# Fitting a helical minibinder to the loops of a phosphatase

A protein surface that mixes exposed rings with charged side chains and backbone groups poses a chemical problem: a binder has to cover the nonpolar parts without leaving the polar ones cut off from both water and partners. The site here is such a surface, formed mostly by loops of a bacterial phosphotyrosine protein phosphatase I domain-containing protein.

Target sequence: MYTINMKILFICKGNMFRSQMAAAIYNKMTNNHDAISAGTYVGAPDEPEGRLIQDLFPANDPVQEILEENGMTIRENHTTKLTPKMLDEADIVVSMAEEPFIPEFLKKNKKVIWWDIANPDNATPEFVEETYKKLSVLVRELVEKQKIPSGDHLG

Starting minibinder, 87 residues: NPNVSEEAKQKMRKIIEKLFALAFKIAREMGDEKLVKILEAYFEKLMEEPWLIDNVGFLEYFLKKKGILTEEVKKVVDELKEEIKKN

Folding the sequences together gives this model.
């Protein structure tokens, strides 16, 4: 049985929800730490890079709670500014960013897989649960595509 | 950074100055000193550079998020977008 050894980058606008959640799910499913995340708006004057996730939300925030209920945490993570170097270094790149938050260097990059995941201004607990379920399915599909089954494929 | 003329750059700077004069006025009337400081940082970033051309959508989003994208402010944002579109 082969293990996944791919460096993967998940991207959203703010790097506080969608991309953080996707990376956490990926790392849990693969039992390693190969997924990282970044935000396209991170680095703007009102949203500087390096902010600590637990400082950005109340203690009972639905995103943190659903992740913790499922054995994951992002409370100690920091927001990361997306750079062209990160795109170059990743084996797989997934973007959930929406216009106008798609910089040209991201838009032009043919490596990028685009996922249509909503980014509402005020995410309800119900929306967060729905998003968690959607990302879990998409991440599982991504992980399964990377596996080479030892017994079935080239027999 | 495209081949933007100095005339076009000066026109964009004037539009940005007009936009931020309105935004500062609104923020001060709200009594929000933190917002005023963030507006100062945005103004300085926009005035320095081609960052504006690639990120005018960031500016509009920010103004909307802070509740200062009034109809009057939106008109000036649209004026800036049109000037950028011309190159």
């Amino acid at each position: 049985m082969y293990t996944i050894n791919m460096k993967i980058l998940f991207i959203c606008k703010g790097n506080m929800f969608r991309s953080q959640m996707a990376a956490a799910i990926y790392n849990k499913m693969t039992n390693n730490h190969d997924a990282i995340s970044a935000g396209t708006y991170v680095g703007a004057p009102d949203e500087p890079e390096g902010r600590l996730i637990q400082d950005l939300f109340p203690a009972n925030d639905p995103v943190q709670e659903i992740l913790e209920e499922n054995g994951m945490t992002i409370r100690e993570n920091h927001t990361t500014k997306l750079t062209p170097k990160m795109l170059d270094e990743a084996d797989i790149v997934v973007s959930m960013a929406e216009e106008p938050f798609i910089p040209e260097f991201l838009k032009k990059n043919k490596k990028v897989i685009w996922w249509d995941i909503a980014n509402p201004d005020n995410a309800t607990p119900e929306f967060v649960e729905e998003t968690y379920k959607k990302l879990s399915v998409l991440v599982r599909e991504l992980v399964e595509k990377q596996k080479i089954p030892s017994g079935d494929h080239l027999g | 950074n495209p081949n933007v003329s100095e005339e076009a750059k000066q026109k964009m700077r004037k539009i940005i100055e007009k936009l931020f004069a309105l935004a500062f006025k609104i923020a001060r009337e709200m009594g929000d000193e933190k917002l005023v400081k963030i507006l100062e940082a945005y103004f300085e970033k926009l005035m320095e550079e081609p960052w504006l051309i690639d990120n005018v959508g960031f500016l509009e989003y920010f103004l909307k998020k802070k509740g200062i994208l009034t109809e009057e402010v939106k008109k000036v944002v649209d004026e800036l977008k049109e000037e950028i579109k011309k190159n």

Structures and outcomes are computed, not measured, so every verdict on binding is a prediction from a modelled interface.

On the binder's helix 2, I38 rests against target D46, Y42 and K45 lie against target P45, and Y42 also hydrogen-bonds to target Y41. On helix 3, F58 and Y61 both meet target Y41 and F101, while Y61 also touches and hydrogen-bonds to target K13. Binder F62 contacts target D46, and binder K65 forms a salt bridge with target E47.

Each candidate is made from the incumbent, the best design so far, and compared with it. Residues belong to the binder unless marked as the target's.

## The aromatic face of helices 2 and 3

What does Y to S at position 42 do?

Result: The candidate ranks far worse, and the model finds no reliable placement for it. Serine keeps a hydroxyl but is probably too short to replace tyrosine's hydrogen bond to target Y41 or its cover of target P45.

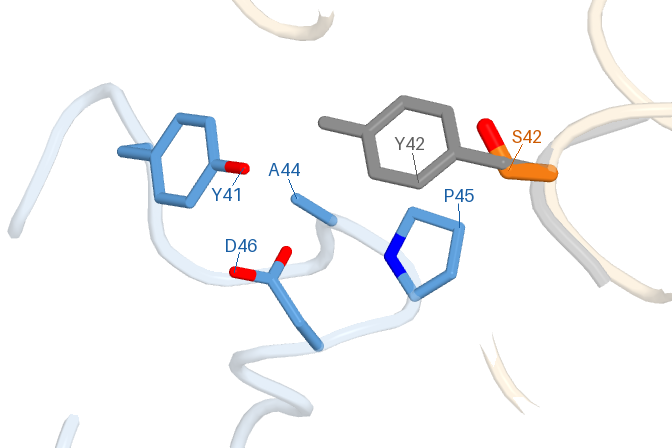
Y to S at position 42, overlaid on the incumbent's pose near target Y41 and P45, with the old side chain gray, the new one orange and target residues blue. Each close-up shows one of several predicted models, with close polar atoms joined by dashes; the description keeps to bonds found in a majority of the models.

How does Y to D at position 61 fare alongside F to E at position 62?

Result: This pair ranks worse. Acids replace rings that contact target K13, Y41, F101 and D46. Repulsion from target D46 is plausible, but the pose is uncertain and neither substitution is isolated.

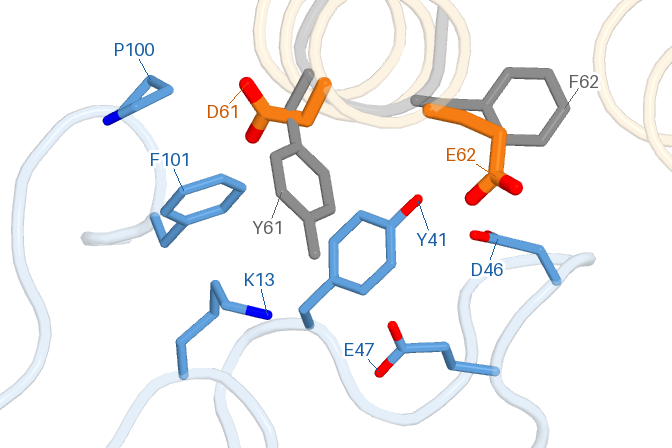
Y to D at position 61 and F to E at position 62, overlaid on the incumbent's pose near target K13, Y41 and D46.

What follows from F to N at position 58 with Y to E at position 61?

Result: The design ranks far worse, with no dependable pose. Both original rings lie against target Y41 and F101, so losing them together probably leaves that aromatic patch poorly covered.

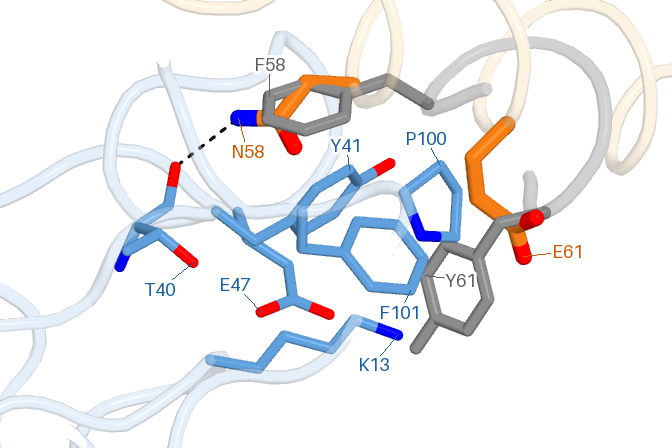
F to N at position 58 and Y to E at position 61, near target K13, Y41 and F101.

What about Y to N at position 42 with F to Y at position 62?

Result: Together they rank far worse. Position 42 loses its ring against target P45, and the ring beside target D46 gains a hydroxyl. Either could be responsible, and the model is too uncertain to show new contacts.

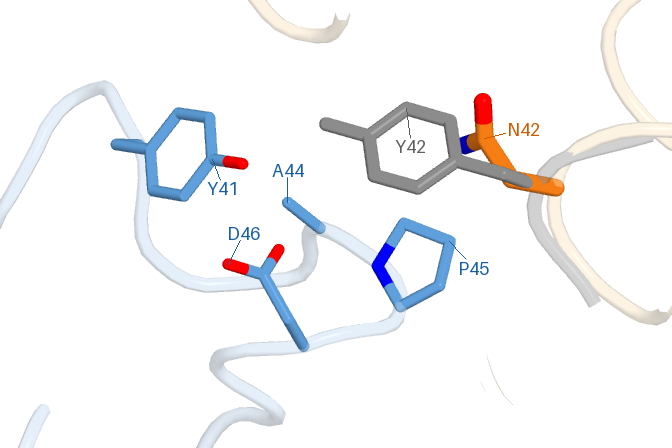
Y to N at position 42, overlaid on the incumbent's pose near target Y41 and P45.

How do Y to W at position 42 and F to Y at position 58 compare with the incumbent?

Result: The candidate ranks far better, and both substitutions are carried forward. W42 gives up the hydrogen bond to target Y41 but spreads over target A44 as well as P45. Y58 stays against target Y41 and F101, and now also touches target T40 and hydrogen-bonds to its backbone. Broader cover and a paired backbone group plausibly outweigh the losses, which include K65's salt bridge to target E47, though neither substitution can take sole credit.

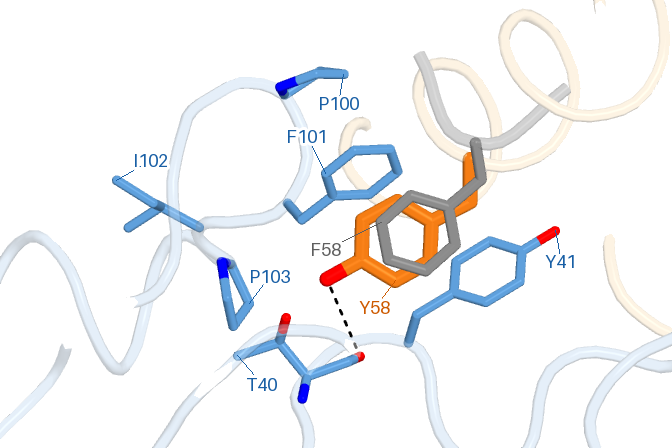
F to Y at position 58, near target T40, Y41 and F101.

## Along the target loop from T40 to E47

What is the effect of F to H at position 62?

Result: It ranks far worse than the new incumbent. Histidine trades packing against target D46 for a hydrogen bond to target Y41. Y61 gains target P100 but stops packing against target K13 and Y41, and Y58 loses its packing with target T40, suggesting a disturbed fit along helix 3.

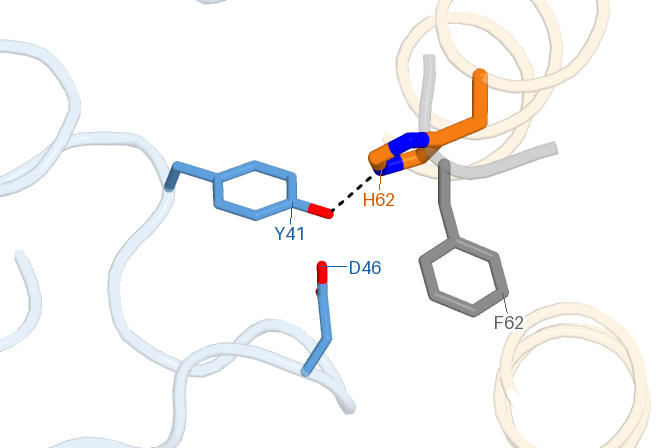
F to H at position 62, beside target Y41 and D46.

Where does K to R at position 45, combined with Y to R at position 58, place the design?

Result: The combination ranks worse. K45 sits near the like charge of target K81, whereas R45 hydrogen-bonds to the backbone of target G43. R58 keeps the backbone bond to target T40 and contact with target Y41, but no longer packs against target T40 or F101. The missing ring may be the cost, although the two effects cannot be separated.

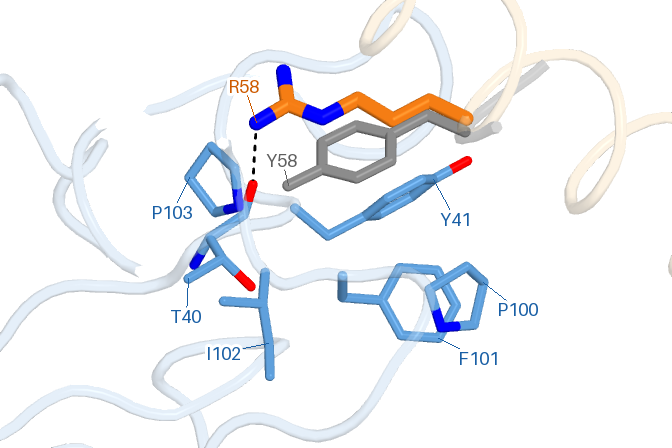
Y to R at position 58, near target T40, Y41 and F101.

How does F to L at position 62 fare?

Result: Leucine ranks far worse. It only grazes target Y41 and D46, and Y61 loses its packing against target Y41. I38 gains contact with target D46 and W42 a hydrogen bond to it, but these apparently cannot make up for the flat ring.

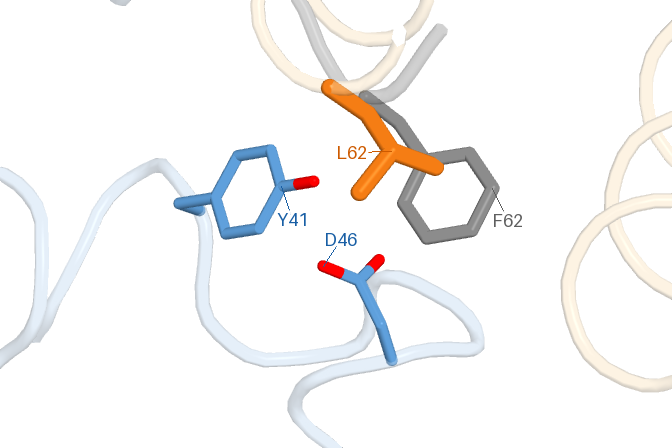
F to L at position 62, beside target Y41 and D46.

And F to I at position 62?

Result: This also ranks far worse. Isoleucine leaves target D46 and merely brushes target Y41. Packing is also lost between Y58 and target T40, and between Y61 and target K13 and Y41. Hydrophobicity alone seems insufficient here.

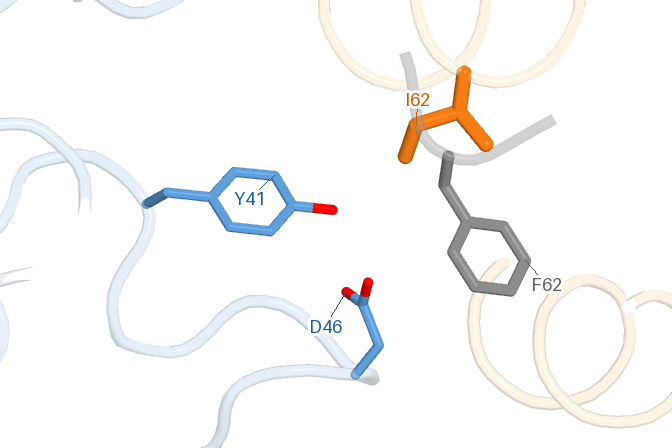
F to I at position 62, beside target Y41 and D46.

What does K to R at position 65 do?

Result: The ranking is essentially unchanged, so lysine stays. In the incumbent, K65 pairs with target D46, while arginine bridges both target D46 and E47. The added pairing may count for little because water competes for these charges.

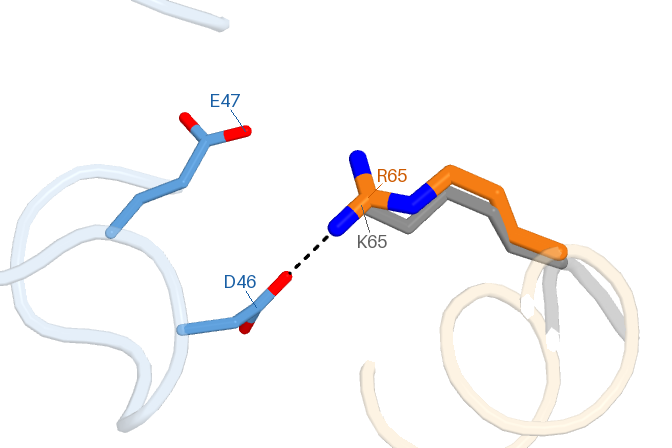
K to R at position 65, beside target D46 and E47.

## Around the target's prolines and aromatic rings

What comes of G to I at position 57?

Result: The candidate ranks better and becomes the incumbent. Glycine has no lasting contact with the target, whereas isoleucine reaches target P100. Covering that nonpolar ring is the likely benefit.

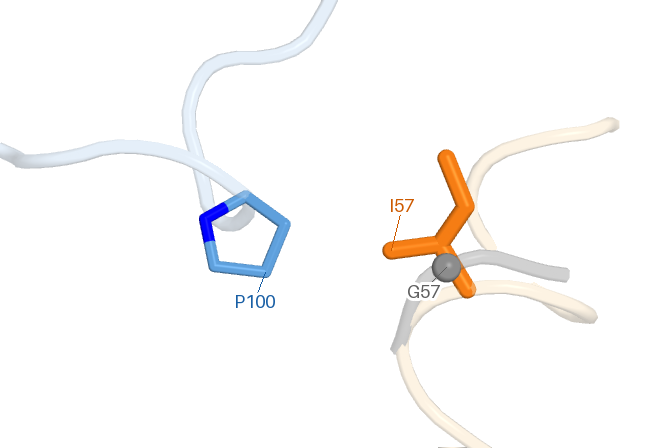
G to I at position 57, beside target P100.

How does the design respond to F to N at position 62?

Result: It ranks worse. Asparagine hydrogen-bonds to target Y41 instead of resting on target D46, and K45 gains a backbone bond to target G43. However, I57 leaves target P100, Y58 loses packing with target T40, and Y61 loses its hydrogen bond to target K13. The helix probably sits differently.

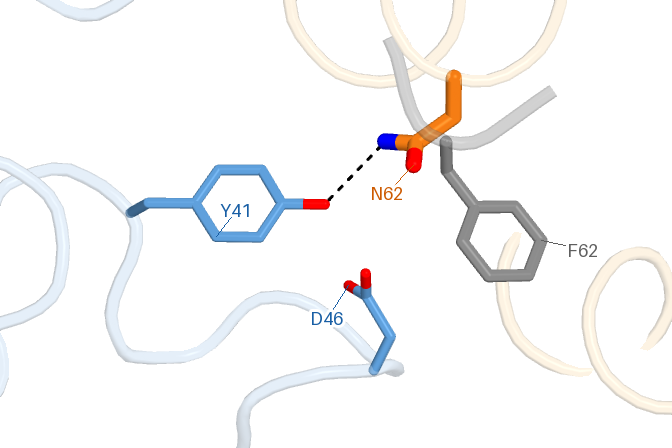
F to N at position 62, beside target Y41 and D46.

What happens with W to I at position 42 and K to T at position 45?

Result: The pair ranks far worse and cannot be placed with confidence. Both original side chains cover target P45, and W42 also covers target A44. The shorter, branched replacements probably lack that reach, whatever is gained by removing a positive charge near target K81.

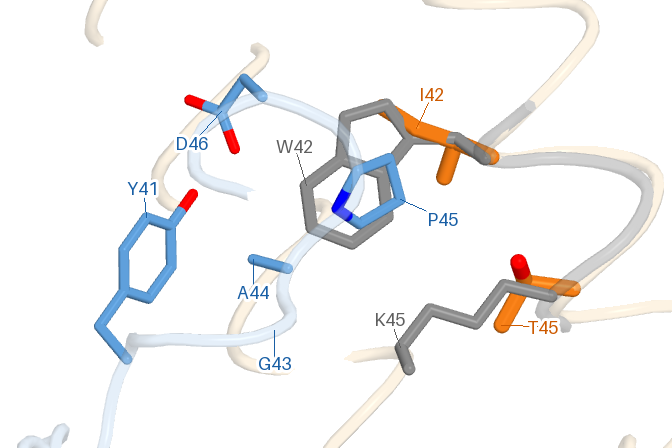
W to I at position 42 and K to T at position 45, near target A44 and P45.

What does Y to E at position 61 do by itself?

Result: It ranks about level with the incumbent, which is kept. Glutamate gives up tyrosine's contacts with target K13 and Y41 but lies against target P100 and F101. This tolerance hints that position 58 matters more in the earlier pairing with F to N, although the surrounding design differs.

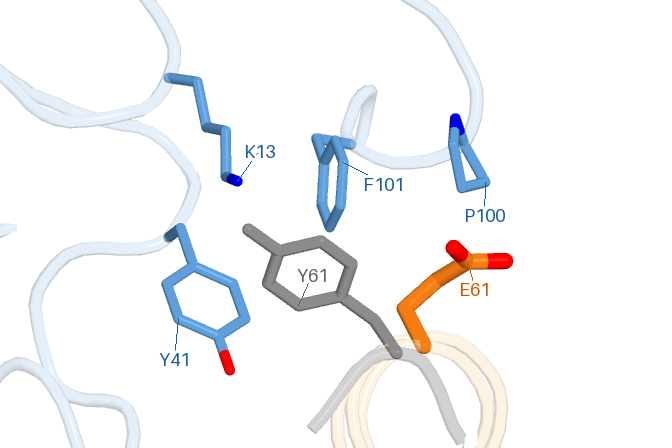
Y to E at position 61, near target K13, Y41, P100 and F101.

Where does F to Q at position 62 rank?

Result: Glutamine ranks worse. Like histidine and asparagine, it exchanges packing against target D46 for a hydrogen bond to target Y41. Y61 loses its contacts with target K13 and meets target P100, which I57 no longer touches. Again, the new bond seems not to repay the altered fit.

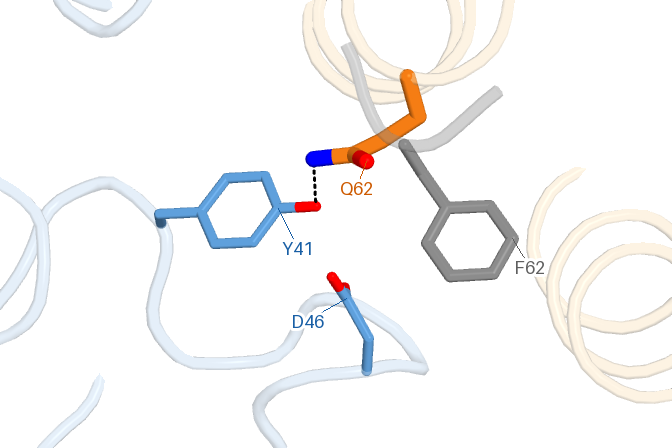
F to Q at position 62, beside target Y41 and D46.

## The whole interface

The best design carries Y to W at position 42, G to I at position 57 and F to Y at position 58. It ranks far better than the start, and its interface is predicted with confidence.

Final sequence: NPNVSEEAKQKMRKIIEKLFALAFKIAREMGDEKLVKILEAWFEKLMEEPWLIDNVIYLEYFLKKKGILTEEVKKVVDELKEEIKKN

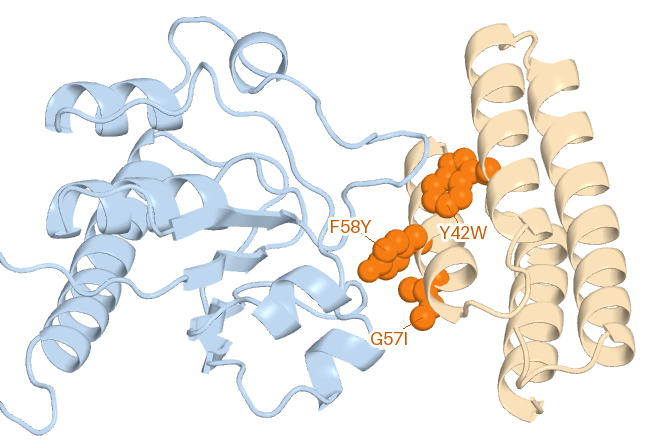
The final complex, with the target pale blue, the binder pale orange and side chains that differ from the start as orange spheres.

The predictions favor an interface carried by aromatic side chains at positions 42, 58 and 62. Tryptophan at 42 covers target A44 and P45, and tyrosine at 58 lies against target Y41 and F101 while bonding to the backbone of target T40, although their benefit is seen only as a pair. At 62, phenylalanine outranks every single replacement tried, polar or aliphatic. A nonpolar side chain at 57 usefully extends the interface to target P100.

There is more latitude at 61, which accepts glutamate in the final setting, and at 65, where lysine and arginine rank alike. The predictions argue against giving up the rings at 42, 58 or 62, and against trading a close fit for an extra hydrogen bond.